The target is a Core-binding (CB) domain-containing protein from Actinomycetes: MPLLDLTKITTGLSKTWTGYLGDWDRTLRSAGHPETTRYNYLLAATQLARYLEEYSPDPDADDAADDPCEVTKAHIEAFQAWMIETRSGATALNKHKGLQQFFNG

The starting design is a minibinder of 85 residues: SKSLKEKSKDLYDYSLNFAREVKKESKDPETRKASQEMINLLKKIASKGLSPKFAHLAILFGIVGFMFSPPKDAEKFIKAIAALL

Predicted starting complex, target first:
């Protein structure tokens, strides 16, 4: 059974986010990357997009939930901090243990 | 508010510092390799004269993949982005 269902993983995201994630999945697929690699990346990116919809750290950045081109350094910093502080952050940190030391330091 | 070019510069500098620090501090060979590939990607982005939008997206998706994917997957994805440049 396929692990990666692009329609399912991008459900509820803006058209612009969904479009860019679809383009990147096609790029990864044409370069021969396996489904698990594509799934892990797309999952991480959709978690950022969903975070921005619910917990935008910059009140003037509602546009970042609509368009990846509006994502800033501040959005990434806030997302990482949020991920570290929650159960979702614990899952992400298990994938990048060296990254946790850098952000916690 | 900041222009797209200014946003990209900030994200570029953040991403480069982050990748360099991970490479310096990590003892895991796969993490160190992914960190180096992230550094290589950023240098290629800076050298290529890309459109502001494309440069921003390449930096963004590169750093997201690096920070939140397993090291082997991150390395492969980062290389795939670099190959588009």

The site is largely helical. At its center, nonpolar and aromatic target residues, including L21, W24, Y41, A44, I76 and F79, meet helix 3 of the binder. On one side, binder helix 1 lies against the more polar target residues E70, T72, K73 and E77. On the other, binder helix 4 reaches the target's W24, T27, H33, N40 and Y41.

All structures and effects on binding described here are computed, not measured. Each mutant is compared with the parent sequence, meaning the best design up to that point.

## Mutant 1: V22L

V22, in binder helix 1, makes no lasting contact with the target. Replacing it with leucine is expected to leave affinity about the same, so valine stays. The longer side chain also fails to engage the target, which probably explains the result.

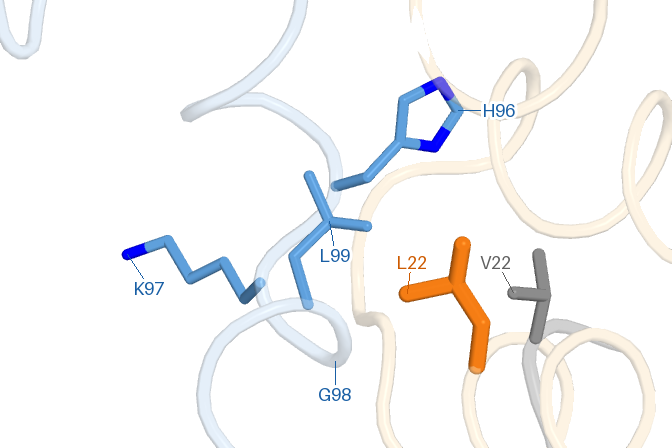
V22L, with the old side chain in gray, the new one in orange, and target residues H96, K97, G98 and L99 in blue. Only one of the repeated predictions is pictured each time, with dashes for its possible hydrogen bonds; the text follows the consensus of the predictions, so the two can differ.

## Mutant 2: F68V

In binder helix 3, F68 rests against the target's F79, Q80 and M83. Valine here is expected to enhance affinity, and F68V enters the parent sequence.

V68 keeps the contact with target F79 and adds one with A44. The binder also repositions, bringing its L11 and Y14 against target I76 and its M67 against target M83. The bulky ring may have held the surfaces apart, so that a smaller side chain lets other residues fit better.

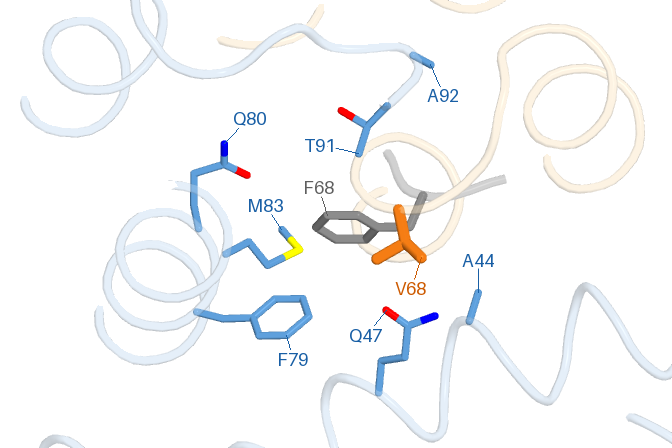
F68V beside target residues A44, F79, Q80 and M83.

## Mutant 3: A83S

This mutation adds a hydroxyl group to A83, a residue of binder helix 4 with no stable partner on the target. The change is expected to enhance affinity and is carried forward with F68V.

S83 forms a hydrogen bond to target H33. Elsewhere, binder F54 and L57 gain contact with target W24, and binder V68 with target M83. Serine plausibly helps by supplying a polar partner for the histidine with little added bulk, though the extra packing may contribute.

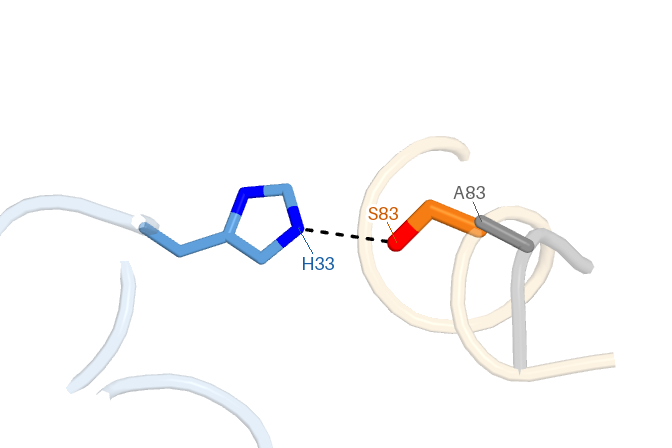
A83S and target residue H33.

## Mutant 4: F61K

From binder helix 3, F61 sits among the target's L21, W24, Y41 and A45. A lysine in its place is expected to reduce affinity, and phenylalanine is retained.

K61 touches only target Y20 and W24. The binder moves, and several other contacts disappear, including that of its F54 with target W24. A flexible, charged side chain is probably a poor substitute for a flat ring in these hydrophobic surroundings.

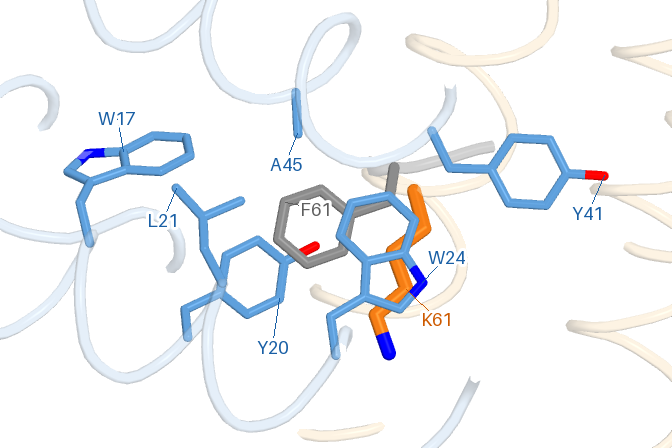
F61K among target residues Y20, L21, W24, Y41 and A45.

## Mutant 5: F77R

F77 of binder helix 4 lies against target Y41. Mutation to arginine is expected to reduce affinity, so the parent sequence stands.

R77 reaches both N40 and Y41 of the target, but the binder shifts. Its D73 loses a hydrogen bond to target N40, and its L57 parts from target W24. Accommodating a long, charged side chain seems to cost more than the added contact returns.

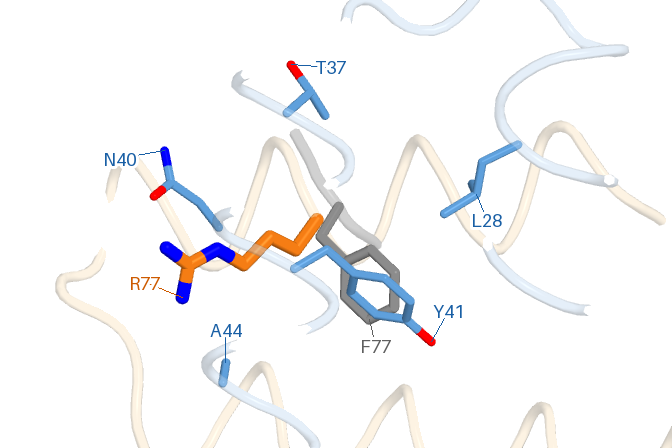
F77R with target residues L28, T37, N40 and Y41.

## Mutant 6: Y14L

Binder Y14, in helix 1, lies along target K73, I76 and E77 and forms a hydrogen bond to Q80. With leucine, little change in affinity is expected, and the mutation is not adopted. L14 loses the hydrogen bond but keeps the other partners, suggesting that packing matters more here than the hydroxyl does.

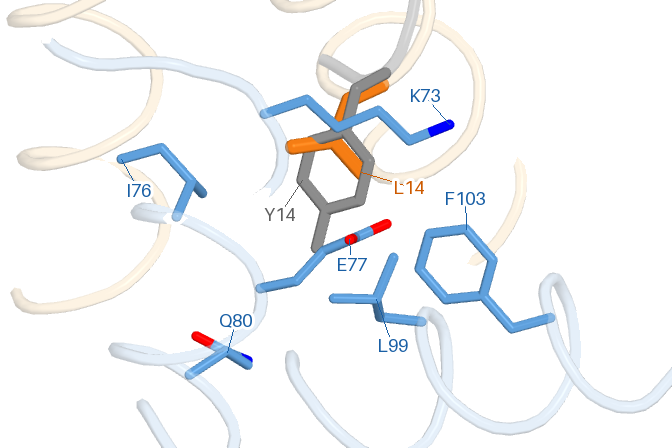
Y14L alongside target residues K73, I76, E77 and Q80.

## Mutant 7: V64F

V64, in the middle of binder helix 3, touches target A44 and L48. Phenylalanine is expected to reduce affinity sharply and is rejected.

The ring additionally reaches target A45 and F79, but the binder is displaced. Its M67 separates from target M83, its V68 leaves target A44, and its D73 loses the hydrogen bond to target N40. The likely cause is crowding in a space suited to valine.

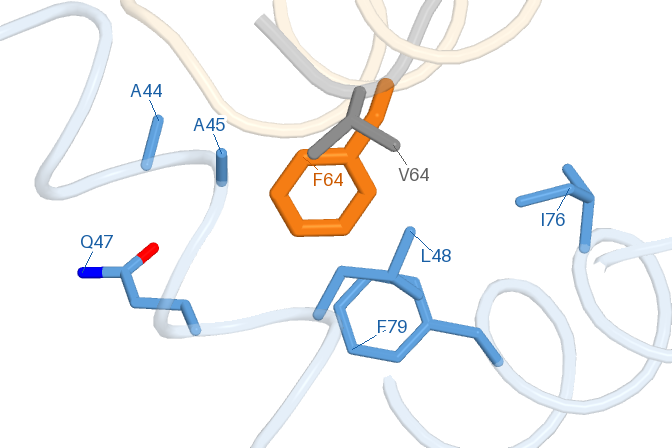
V64F facing target residues A44, A45, L48 and F79.

## Mutant 8: F77I

Binder F77, the neighbor of target Y41, now changes to isoleucine. This mutation is expected to enhance affinity, making the parent sequence F68V+A83S+F77I.

I77 touches target N40 as well as Y41. Arginine reaches the same residues with the opposite outcome, so the partners alone cannot explain the gain. A compact, uncharged, branched side chain probably fits this spot without disturbing its surroundings.

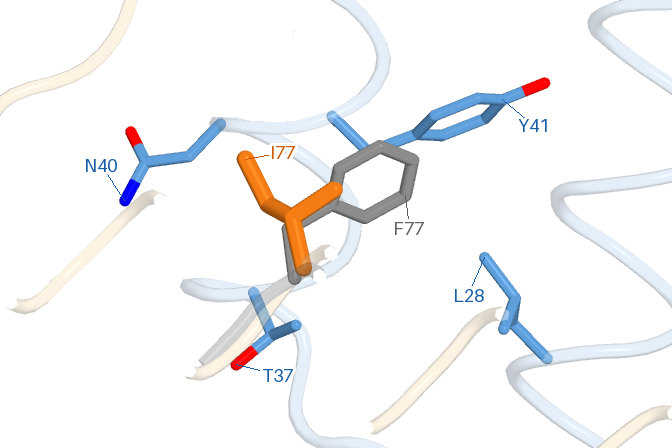
F77I near target residues L28, T37, N40 and Y41.

## Mutant 9: I77V

Valine shortens binder I77, which contacts target N40 and Y41, by one carbon. Affinity is expected to hold roughly steady, and isoleucine remains. V77 keeps both contacts, consistent with a preference for a compact, branched shape over an exact length.

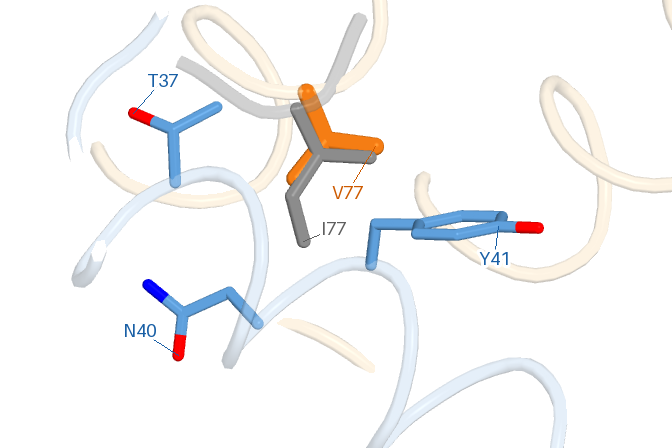
I77V with target residues T37, N40 and Y41.

## Mutant 10: L60R

L60 of binder helix 3 nestles among target L48, P68, V71 and I76. Introducing arginine is expected to reduce affinity greatly, so leucine is kept.

R60 forms a hydrogen bond to the backbone of target P68 but loses contact with I76. Burying a charge means stripping away its water, and one hydrogen bond is unlikely to repay that cost in such a nonpolar pocket.

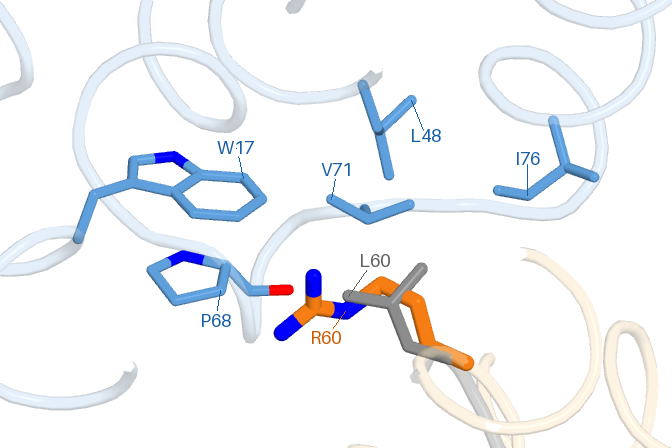
L60R among target residues L48, P68, V71 and I76.

## Mutant 11: K53E

Early in binder helix 3, K53 touches target Y20 and C69, with a hydrogen bond to the tyrosine. Reversing its charge is expected to have little effect on affinity, and lysine stays. E53 loses target C69 but preserves both interactions with Y20, so the sign of the charge appears unimportant.

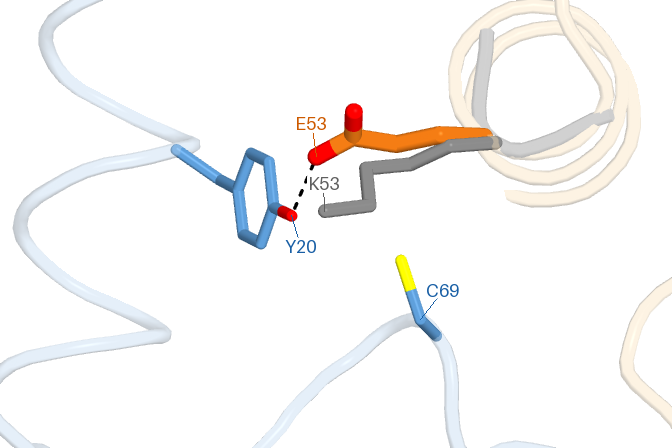
K53E next to target residues Y20 and C69.

## Mutant 12: K27N

K27 lies in a binder loop and has no persistent target contact. Asparagine is expected to preserve affinity, leaving the parent sequence as it is. N27 is equally unengaged, so the lost charge probably matters little to the interface.

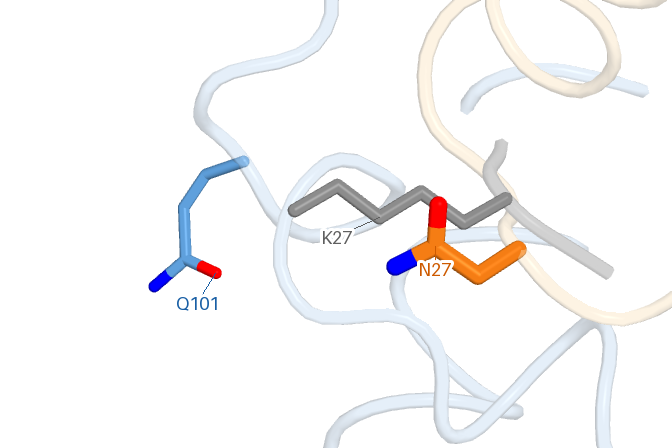
K27N and target residue Q101.

## Mutant 13: I81L

In binder helix 4, I81 leans on target W24. Its isomer leucine is expected to give similar affinity and is not taken up. L81 meets the same tryptophan, which apparently accepts either branching pattern in a nonpolar partner.

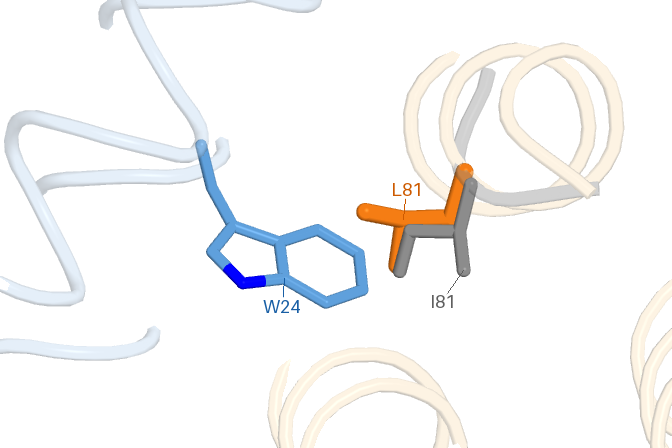
I81L beside target residue W24.

## Mutant 14: F18I

F18 of binder helix 1 contacts target Q80 and F102. No appreciable change in affinity is expected from isoleucine, and phenylalanine remains. I18 only grazes target Q80 and no longer reaches F102, implying that the ring's contacts contribute little.

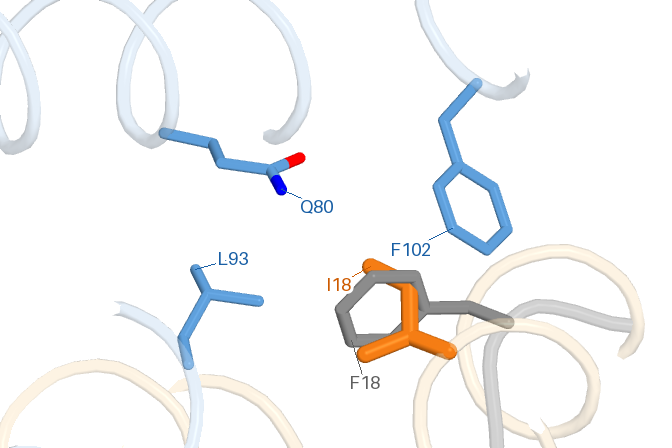
F18I with target residues Q80, L93 and F102.

## Mutant 15: E25P

Proline replaces E25, which sits near the end of binder helix 1 without a regular target partner. Expected affinity is essentially unchanged, and the mutation is set aside.

P25 also stays clear of the target, although binder Y14 loses its hydrogen bond to target Q80 and binder D73 its contact with target N40. Proline usually disrupts helices, but may be tolerated this close to the end of one.

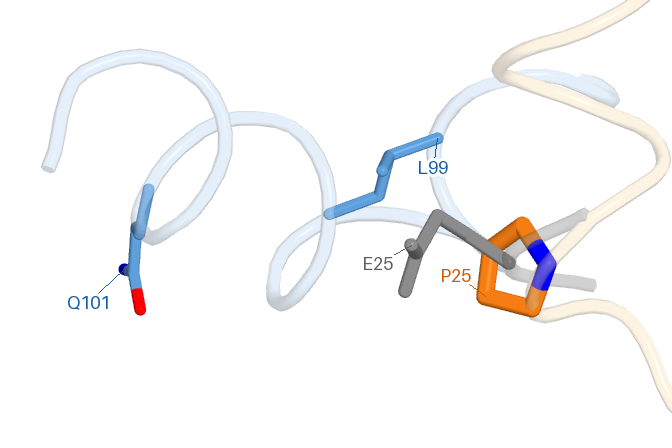
E25P shown with target residues L99 and Q101.

## Mutant 16: L11W

Binder L11, in helix 1, touches target I76. Enlarging it to tryptophan is expected to reduce affinity, so leucine stays.

W11 spreads across target V71, T72, K73 and I76, while binder K7 loses contact with target T72 and binder L60 with target I76. The large ring seems to gain its contacts at the expense of residues that are already well placed.

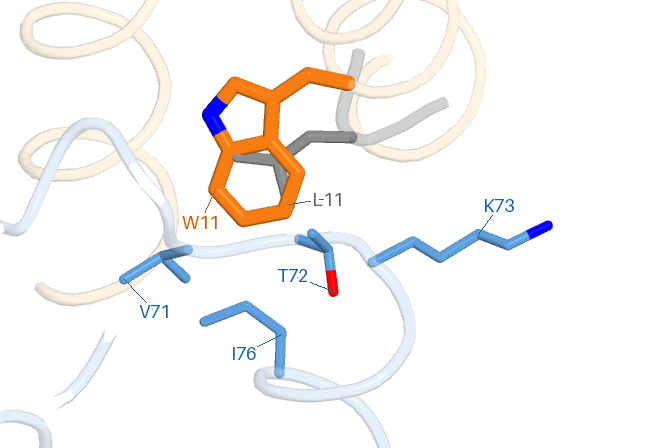
L11W against target residues V71, T72, K73 and I76.

## Mutant 17: V64H

Histidine takes the place of binder V64, next to target A44 and L48. The substitution is expected to reduce affinity severely and is discarded.

H64 adds a hydrogen bond to the backbone of target A44 and a contact with F79, but binder K53 lets go of target Y20, and binder D73 of target N40. Since both polar and nonpolar rings fare badly here, size is the likeliest shared problem.

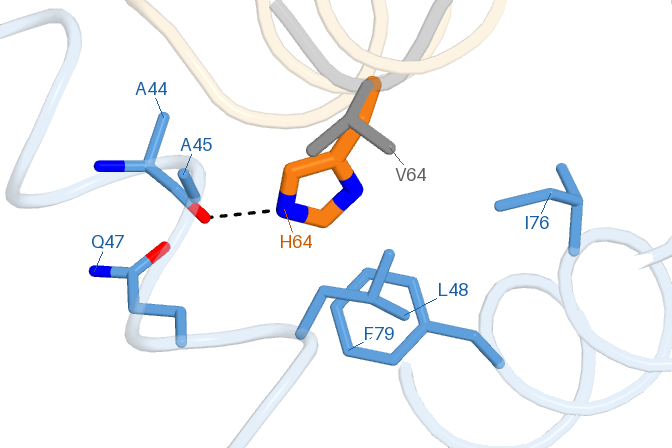
V64H facing target residues A44, L48 and F79.

## Mutant 18: D73A

In the parent sequence, D73 of binder helix 4 rests against target N40. Trimming it to alanine is expected to leave affinity much as it is, and aspartate is retained. A73 still touches target N40, suggesting that the carboxylate is dispensable.

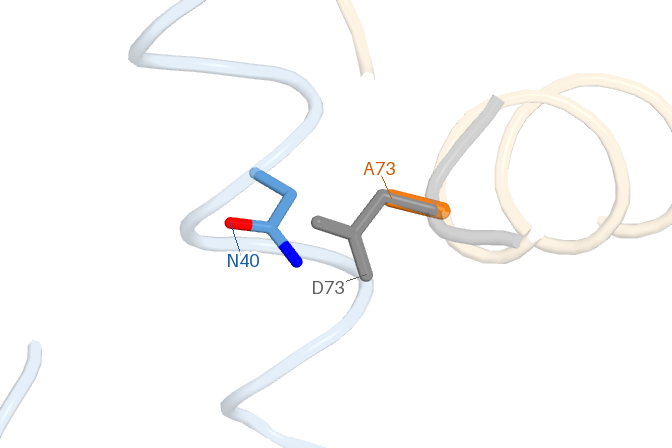
D73A next to target residue N40.

## Mutant 19: D28L

D28, in a binder loop, forms no sustained contact with the target. Leucine is expected to be about neutral for affinity and is not carried forward. Binder L28 likewise finds no partner. Binder K53 loses its interactions with target Y20, apparently at little cost.

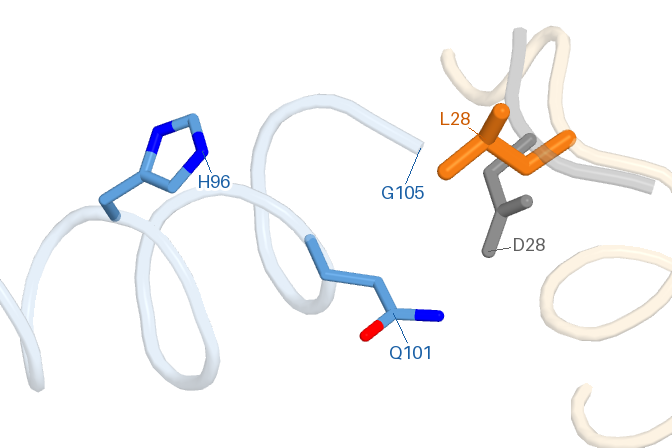
D28L shown with target residues H96, Q101 and G105.

## The resulting design

The best design overall is F68V+A83S+F77I: SKSLKEKSKDLYDYSLNFAREVKKESKDPETRKASQEMINLLKKIASKGLSPKFAHLAILFGIVGFMVSPPKDAEKIIKAIASLL

Its interface is predicted with confidence, and together the three mutations are expected to enhance affinity greatly over the starting design.

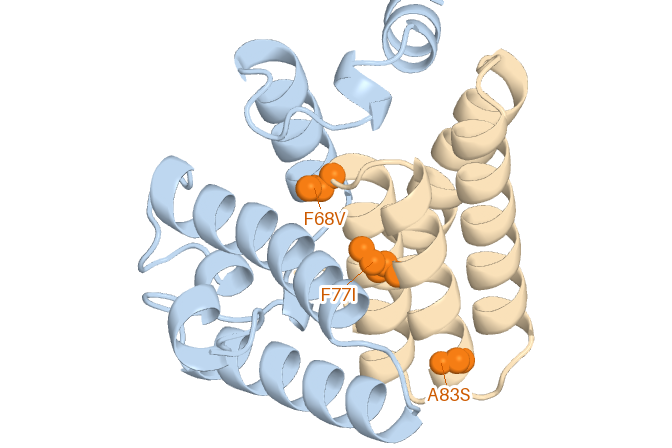
The final complex, with the target in pale blue, the binder in pale orange, and the side chains changed by F68V+A83S+F77I as orange spheres.

The predictions favor a nonpolar face on binder helix 3, with each side chain sized to its space. Leucine suits position 60, among target L48, P68, V71 and I76, and phenylalanine suits position 61, against target L21, W24, Y41 and A45. At binder positions 64 and 68, both next to target A44, valine is preferred to the rings tried.

On binder helix 4, the predictions favor isoleucine or valine at position 77, against target N40 and Y41, and serine at position 83 as a hydrogen-bond partner for target H33. Either isoleucine or leucine serves at binder position 81. Helix 1 of the binder is more forgiving, accepting aliphatic replacements for the rings at positions 14 and 18. Changes of charge at binder positions 53 and 73 make little predicted difference, as do the mutations outside the interface at 22, 25, 27 and 28.

The changes to avoid, according to the predictions, are long, positively charged side chains at binder positions 60, 61 and 77, and bulky rings at 11, 64 and 68. A larger residue can touch more of this target while unsettling contacts elsewhere, so the favored side chain is one that fills its own space and lets its neighbors fill theirs.